The target is a DUF3850 domain-containing protein from Syntrophaceae.

Target sequence: MRHELKTDGDVFQAVLDGRKTYELRFDDRDYKIDDELLLREVKYTGEEMRNGKPLVYTGSAILVRVTHILRGPAYGLMEGWVIMSIIRAVKDSQE

Starting nanobody, numbered sequentially along the chain: EVQLVESGGGLVQPGGSLRLSCAASDYPISLYLMGWYRQAPGKGREFVAAISRRGRTLYADSVKGRFTISRDNSKNTVYLQMNSLRAEDTAVYYCAADRTSDFLMEYWGQGTQVTVSS

Structure prediction before any mutation:
Amino acid sequence: MRHELKTDGDVFQAVLDGRKTYELRFDDRDYKIDDELLLREVKYTGEEMRNGKPLVYTGSAILVRVTHILRGPAYGLMEGWVIMSIIRAVKDSQE
Amino acid sequence: EVQLVESGGGLVQPGGSLRLSCAASDYPISLYLMGWYRQAPGKGREFVAAISRRGRTLYADSVKGRFTISRDNSKNTVYLQMNSLRAEDTAVYYCAADRTSDFLMEYWGQGTQVTVSS
């Protein structure tokens, strides 16, 4: 299954750079290991959007695959929330 | 265009109750995580409650146990039952909708005023 998610620019860059290798999300999708996440970059921050800026996608996206899931409640993670380990999707011609 | 219209606000004494409604048009709310936010004068909008497409709820700590969010997809409406109201709950309450359930809300209502005062 592929799930679309909005991602702000600072977080998007961290995933792109390999610095952020996880996603912490409210599980409204029943996420599973081997699911794909299409992380779509948005122009405005969450605070800006909360205070009136519109949803604008930049056009950039990153495809990642879920390799492990920690489901709350656990370790301070609330029920209904998940932490997913992610890896970048590799180039299709090299797999 | 998506329209979210809040209603049910008003003036109420401390300890009182109100029920807010948010009616949606043009889009089925069954496709969205729905939420309530509030804005006190001079502040940004703060999270109050959300209900997922599957009915899972989330509440800000300040309202947990006093407020209940619910949805009725057949009526395309979301509700916020507010009990044990306090002066600090005074704010404009906004309904919001989010297709990707990431709390970056895509649509907002115009707001309804709730005033808790003696």
């Amino acid at each position: 299954m592929r799930h679309e998610l909005k991602t702000d620019g600072d977080v998007f860059q961290a995933v792109l750079d390999g610095r952020k290798t996880y996603e912490l999300r409210f599980d409204d999708r029943d996420y599973k290991i081997d699911d794909e996440l299409l992380l779509r970059e948005v122009k405005y921050t969450g605070e800006e959007m909360r205070n009136g800026k519109p949803l604008v996608y930049t056009g950039s996206a990153i495809l990642v695959r879920v390799t492990h899931i920690l489901r709350g409640p656990a370790y301070g993670l609330m029920e209904g929330w998940v932490i997913m380990s992610i890896i970048r999707a590799v180039k299709d011609s090299q797999e | 265009e998506v329209q979210l219209v809040e209603s049910g606000g008003g003036l109420v004494q401390p300890g009182g109750s109100l029920r807010l409604s948010c009616a949606a048009s043009d889009y089925p709310i069954s496709l969205y995580l729905m939420g309530w936010y509030r804005q006190a004068p001079g502040k940004g909008r703060e999270f109050v409650a959300a209900i997922s497409r599957r009915g899972r709820t989330l509440y800000a700590d300040s309202v947990k146990g006093r407020f209940t969010i619910s949805r009725d997809n057949s009526k395309n409406t979301v509700y916020l039952q507010m009990n044990s109201l306090r002066a600090e709950d005074t704010a404009v309450y906004y309904c919001a909708a989010d297709r990707t359930s990431d709390f970056l809300m895509e649509y907002w209502g115009q707001g309804t005023q709730v005033t808790v005062s003696s």

All structures and outcomes here are computed, so each comparison rests on a prediction and not on an experiment.

## Round 1

Ile29Val/Arg53Lys is expected to enhance affinity over the starting design and becomes the incumbent. In CDR2, Lys53 keeps a hydrogen bond from its backbone to target Asp28, but gives up arginine's salt bridge and its bond to that residue's backbone. Position 29, in CDR1, has no stable target contact before or after. Elsewhere, binder Leu58, Asp102 and Glu106 gain contacts with target Phe26, Arg25 and Lys6, respectively. The benefit may be indirect, and neither mutation can be credited alone.

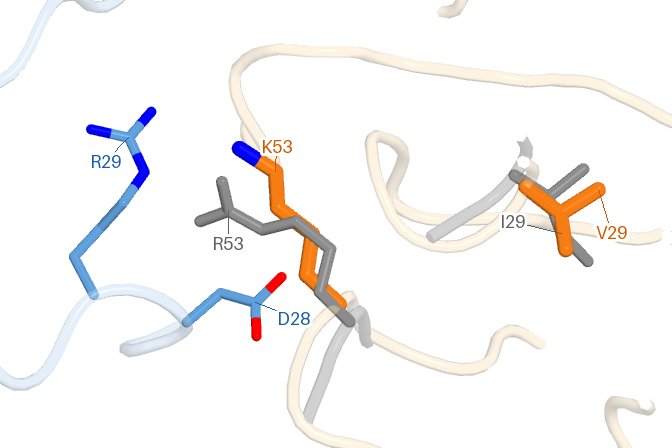
Arg53Lys and Ile29Val with target Asp28 and Arg29; old side chains are gray, new ones orange and target residues blue. Throughout, dashed lines are the polar contacts of just the one model drawn; some don't hold up in repeat predictions, and the text doesn't count them.

## Round 2

Arg54Met/Leu58Gln underperforms the incumbent in silico. Both positions lie in CDR2. Met54 still touches target Asp28 but loses the backbone hydrogen bond to it and the contact with Asp30, while Gln58 trades target Phe26 for a hydrogen bond with Trp81. Binder Ser52 and Lys53 also lose their bonds to Asp28, suggesting a looser hold on this acidic loop.

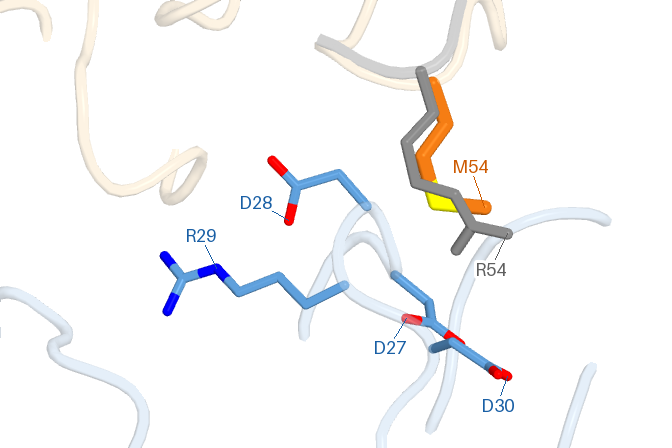
Arg54Met with target Asp27, Asp28, Arg29 and Asp30.

## Round 3

With Glu106Asp, the nanobody is predicted to bind more tightly, and the mutation is carried forward. This CDR3 residue retains its salt bridge to target Lys6 and its contact with Leu55, though it no longer lies against Lys6, and binder Asp102 loses its bridge to target Arg25. The shorter, less flexible acid may be cheaper to hold in place, but the contacts alone do not explain the gain.

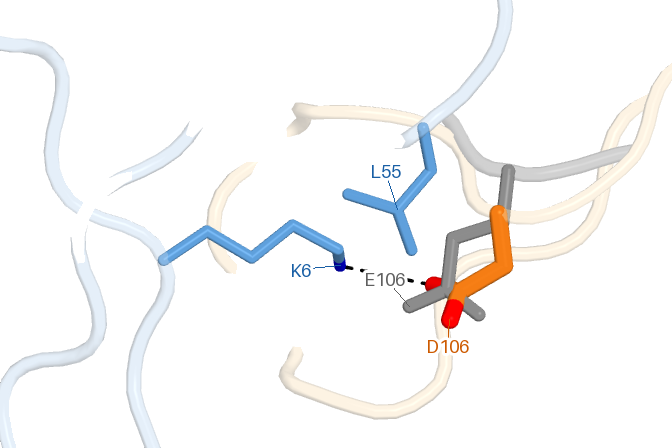
Glu106Asp with target Lys6 and Leu55.

## Round 4

Arg99Lys/Phe103Leu is expected to reduce affinity sharply. In CDR3, Arg99 forms a salt bridge with target Glu4, whereas Lys99 finds no lasting partner despite having the same charge. Phe103 rests against target Phe26 and Trp81, but Leu103 reaches only Trp81. Either loss could matter.

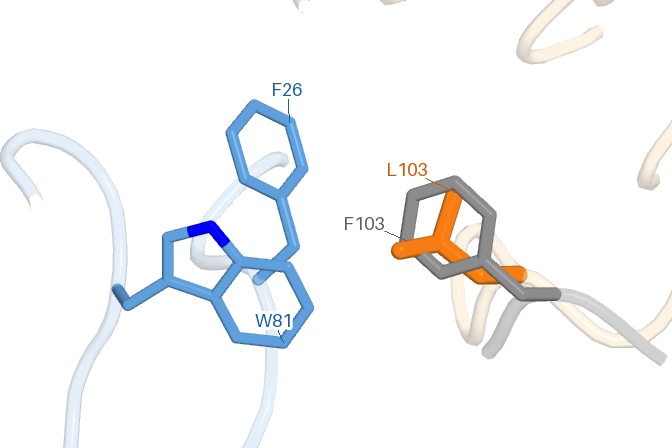
Phe103Leu with target Phe26 and Trp81.

## Round 5

Ser52Ile/Asp102Leu underperforms by a wide margin in silico. The model cannot place this variant reliably, so its contacts are unknown. In the incumbent, Ser52 hydrogen-bonds to target Asp28, and Asp102 in CDR3 engages both the charge and the backbone of target Lys6. Hydrocarbon side chains can make none of these bonds.

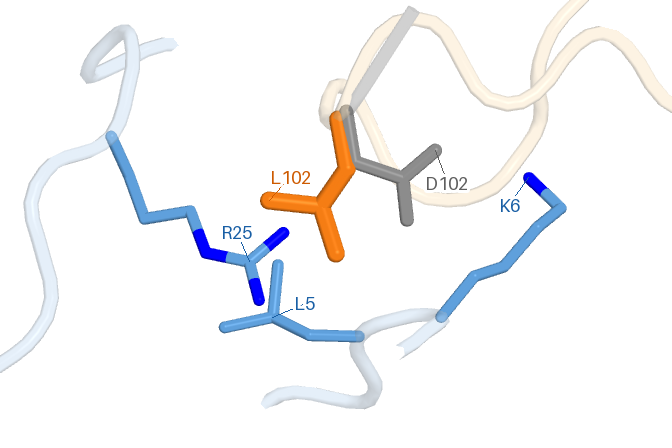
Asp102Leu, overlaid on the earlier design's pose, with target Leu5, Lys6 and Arg25.

## Round 6

The Phe103Trp/Met105Ile variant is predicted to bind more weakly. Trp103 preserves the contacts with target Phe26 and Trp81, and Ile105, like the methionine, only grazes target Met49 and Leu55. Binder Leu33 loses touch with Phe26. The larger ring may disturb the local fit, although the two mutations are not separated.

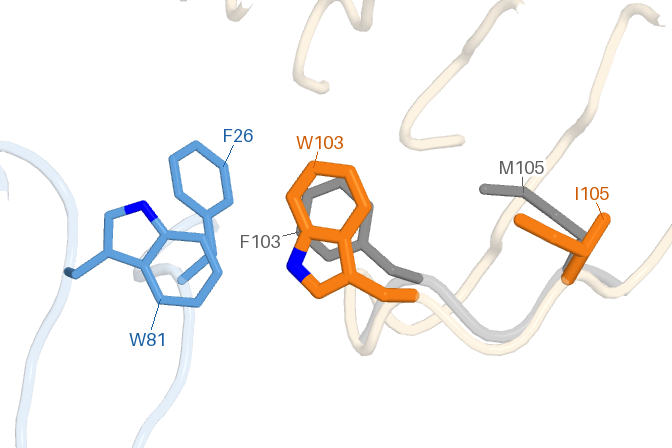
Phe103Trp and Met105Ile with target Phe26 and Trp81.

## Round 7

Tyr32Phe/Ser101Val outperforms the incumbent in silico and replaces it. Position 32, in CDR1, makes no persistent target contact in either form. In CDR3, Val101 gives up serine's hydrogen bond to target Asp28 and merely brushes Leu5, Phe26, Asp28 and Arg29.

Binder Ser52 now rests against Asp28, and Arg54 gains a bond to its backbone. Lys53 loses its packing with Asp28 but also its proximity to the like-charged target Arg29, while binder Leu33 leaves Phe26. CDR2 may be better seated, though which mutation is responsible remains open.

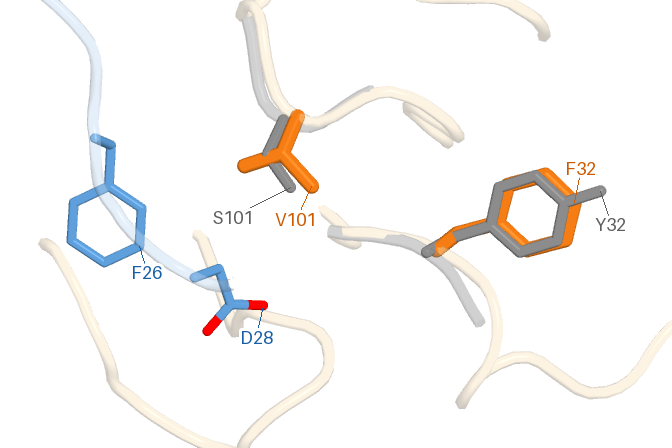
Ser101Val and Tyr32Phe with target Phe26 and Asp28.

## Round 8

Arg54Val is expected to reduce affinity. Arg54 hydrogen-bonds with target Asp28 and lies along both Asp28 and Arg29, whereas valine only skims Asp28. A new contact between binder Val101 and Asp28 does not compensate. This single mutation suggests that the target loop favors a long side chain able to donate hydrogen bonds.

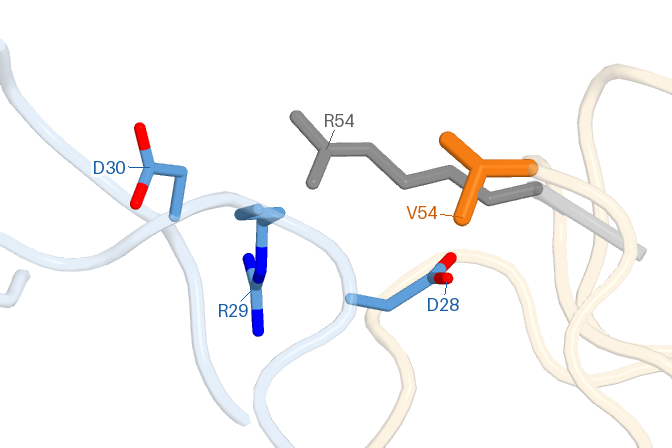
Arg54Val with target Asp28, Arg29 and Asp30.

## Round 9

Much weaker binding is predicted for Ser52Thr/Leu104Asp, and no dependable arrangement of the complex emerges. In the incumbent, CDR3's Leu104 sits against target Lys6 and the helical residues Gly46 and Met49. Aspartate would put a charge on this largely nonpolar contact, while threonine keeps the hydroxyl at 52 but adds a branch that may crowd it.

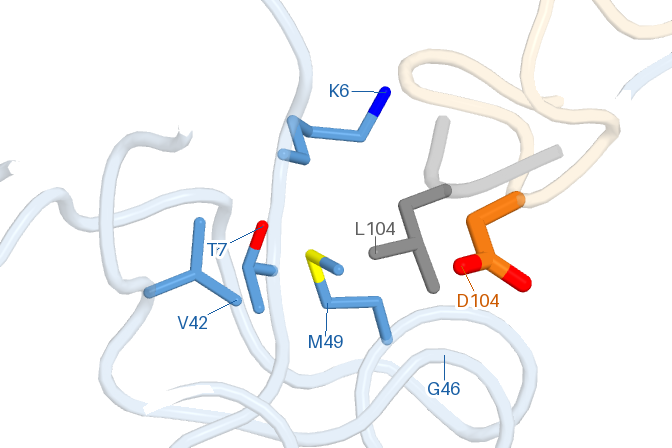
Leu104Asp with target Lys6, Thr7, Val42, Gly46 and Met49.

## Round 10

Phe103Leu/Asp106Tyr greatly underperforms in silico, leaving the binding position uncertain. The pair removes both the ring that meets target Phe26 and Trp81 and an acid that pairs with target Lys6. This round cannot apportion the loss between them.

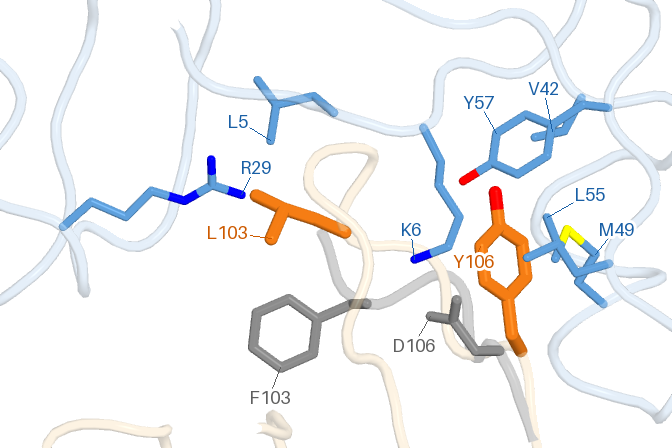
Phe103Leu and Asp106Tyr, overlaid on the earlier design's pose, with target residues including Lys6, Met49, Leu55 and Tyr57.

## Round 11

Lys53Arg/Asp106Glu is expected to reduce affinity substantially. Both positions revert to their starting residues. Arg53 recovers its salt bridge to target Asp28 but again approaches the positive Arg29, and Glu106 lies against target Lys6 once more. Meanwhile, binder Arg54 loses its bond to the Asp28 backbone and its contact with Arg29, and Leu104 parts from target Gly46. A regained salt bridge may thus come at its neighbors' expense.

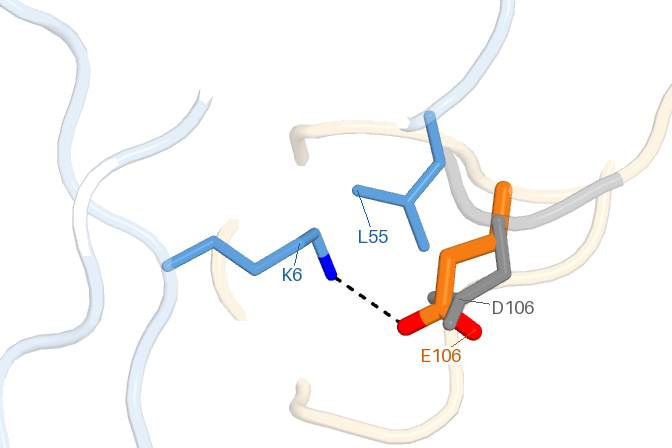
Asp106Glu with target Lys6 and Leu55.

## Round 12

Arg54Asn/Leu104Tyr is predicted to bind far more weakly. Tyr104 keeps leucine's contacts, reaches target Val42 and hydrogen-bonds to Asp8, but Asn54 retains only its backbone bond to target Asp28. Framework contacts also shift, with binder Trp108 losing its bond to the backbone of target Met49. The shortened residue 54, the bulkier residue 104 or both may outweigh the added contacts.

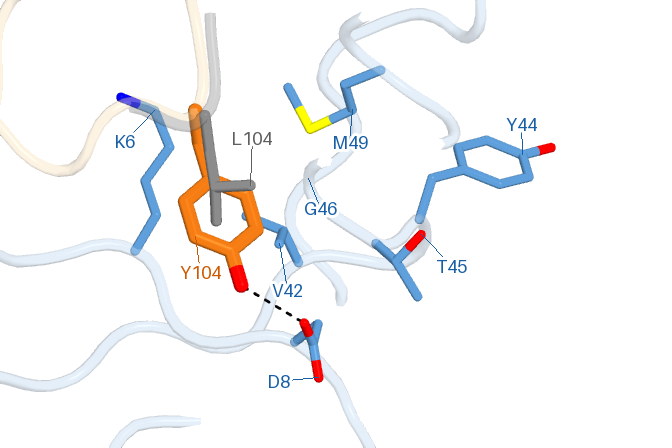
Leu104Tyr with target residues including Lys6, Asp8, Val42, Gly46 and Met49.

## Round 13

In silico, Arg54Gly/Phe103Pro underperforms severely and cannot be positioned with confidence. Glycine removes the side chain that lies along target Asp28 and Arg29. Proline removes the aromatic contact with target Phe26 and Trp81 and may also distort CDR3.

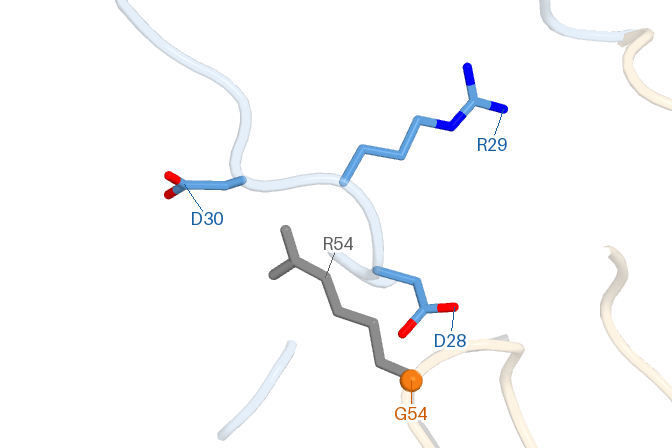
Arg54Gly, overlaid on the earlier design's pose, with target Asp28, Arg29 and Asp30.

## Round 14

A large reduction in affinity is expected from Arg56Lys/Leu104Thr, whose placement on the target is unresolved. In the incumbent, CDR2's Arg56 rests on target Phe26. Lysine lacks arginine's flat guanidinium group, and the smaller, more polar threonine may cover target Gly46 and Met49 less well than leucine.

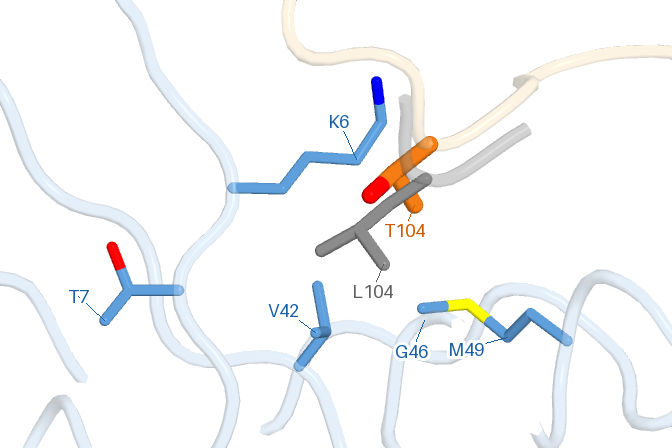
Leu104Thr with target Lys6, Thr7, Val42, Gly46 and Met49.

## Round 15

Phe103Leu alone is predicted to bind much more weakly. As in round 4, leucine keeps target Trp81 and loses Phe26. The adjacent binder Leu104 also comes away from target Gly46 and Met49. Hydrophobicity alone seems insufficient here: the phenyl ring probably both spans the target's aromatic pair and steadies its neighbor.

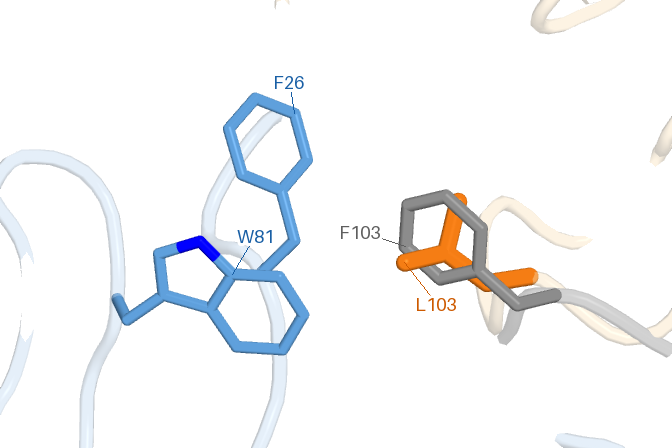
Phe103Leu with target Phe26 and Trp81.

## Round 16

Leu104Arg markedly underperforms the incumbent in silico. Arginine preserves leucine's contacts and adds a salt bridge to target Asp8, but binder Arg54 loses its bond to the target Asp28 backbone and its contact with Arg29. Placing a positive charge beside target Lys6 may also be costly. As in round 12, reaching Asp8 brings no net benefit.

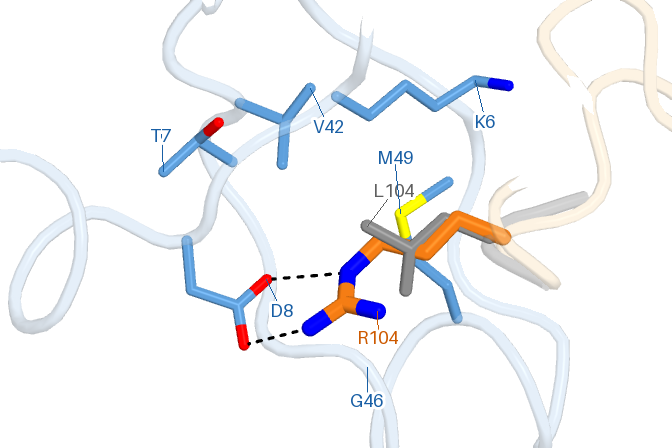
Leu104Arg with target residues including Lys6, Asp8, Gly46 and Met49.

## Round 17

Thr100Phe is expected to reduce affinity considerably. This CDR3 position still touches target Glu4 and bonds through its backbone to Arg29, but the hydrogen bond to Lys6 is gone. Binder Leu104 also loses target Gly46. Despite new contacts from binder Arg45 and Val101, a small hydroxyl-bearing residue appears to suit these charged surroundings better than a bulky ring.

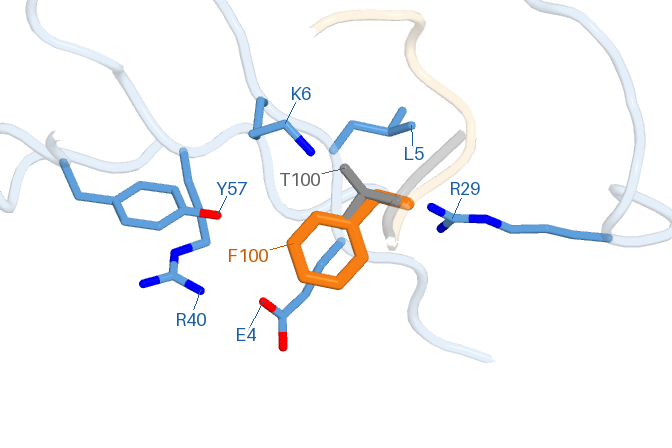
Thr100Phe with target residues including Glu4, Lys6, Arg29 and Arg40.

## Round 18

For Ser52Phe/Met105Tyr, the prediction is far weaker binding, with no trustworthy model of the complex. Ser52 fits against target Phe26 and Asp28, where a ring would remove a hydrogen bond and could clash. Met105 has only marginal target contacts, but tyrosine's effect there cannot be separated.

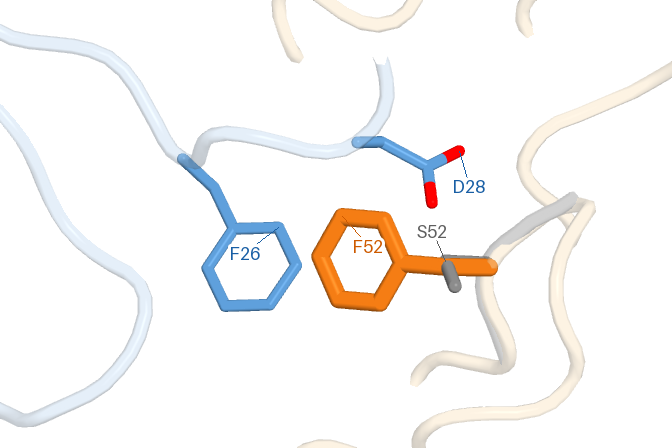
Ser52Phe with target Phe26 and Asp28.

## Round 19

Asp106Tyr alone underperforms heavily in silico, and the model finds no reliable binding position. Tyrosine cannot form aspartate's salt bridge to target Lys6 and may be too bulky beside Leu55. Together with round 15, this shows that each mutation of round 10 is damaging by itself in the predictions.

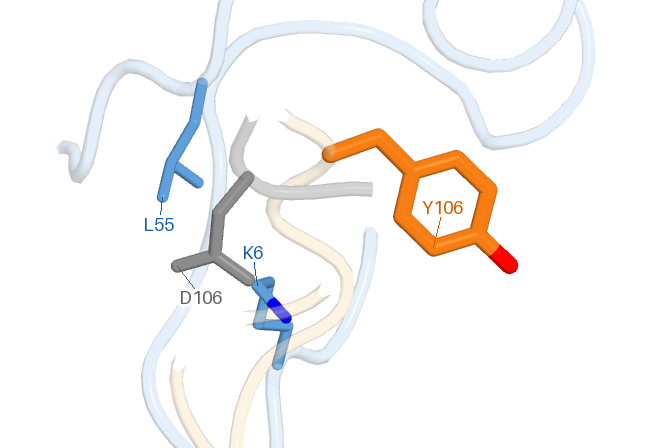
Asp106Tyr, overlaid on the earlier design's pose, with target Lys6 and Leu55.

## What the predictions favor

The best design is the incumbent from round 7, Ile29Val/Tyr32Phe/Arg53Lys/Ser101Val/Glu106Asp. It is predicted to bind much more tightly than the starting nanobody, with a confidently modelled interface.

Final sequence: EVQLVESGGGLVQPGGSLRLSCAASDYPVSLFLMGWYRQAPGKGREFVAAISKRGRTLYADSVKGRFTISRDNSKNTVYLQMNSLRAEDTAVYYCAADRTVDFLMDYWGQGTQVTVSS

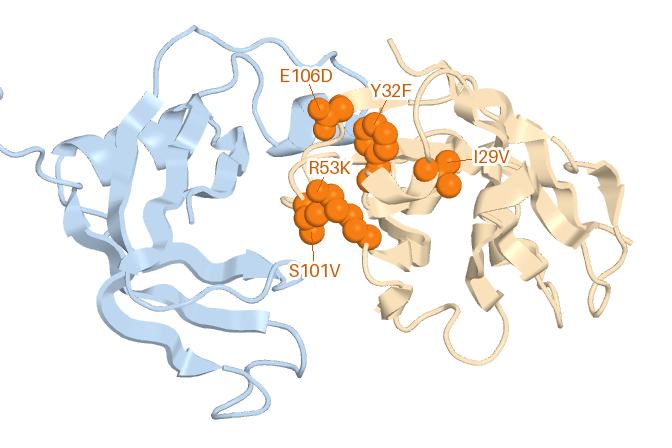
The whole final complex, with the target in pale blue, the binder in pale orange and side chains that differ from the start as orange spheres.

Around target Lys6, the predictions favor acidic and small polar partners in CDR3: Asp98, Thr100, Asp102 and Asp106, with aspartate preferred to glutamate at 106. The target's Phe26 and Trp81 are best met by phenylalanine at binder position 103, and its Gly46 and Met49 by leucine at 104. The target's Asp28 loop favors arginine at binder position 54. Serine at 52, lysine at 53 and arginine at 99 are also worth keeping, though they change only alongside other mutations. Framework residues Tyr37, Arg45 and Trp108 rest against target Arg50 but are untested.

The predictions argue against aromatic rings at binder positions 100 and 106, leucine at 103, and short side chains at 54. They also discourage enlarging residue 104 to reach target Asp8, since an extra polar bond there does not make up for what is lost.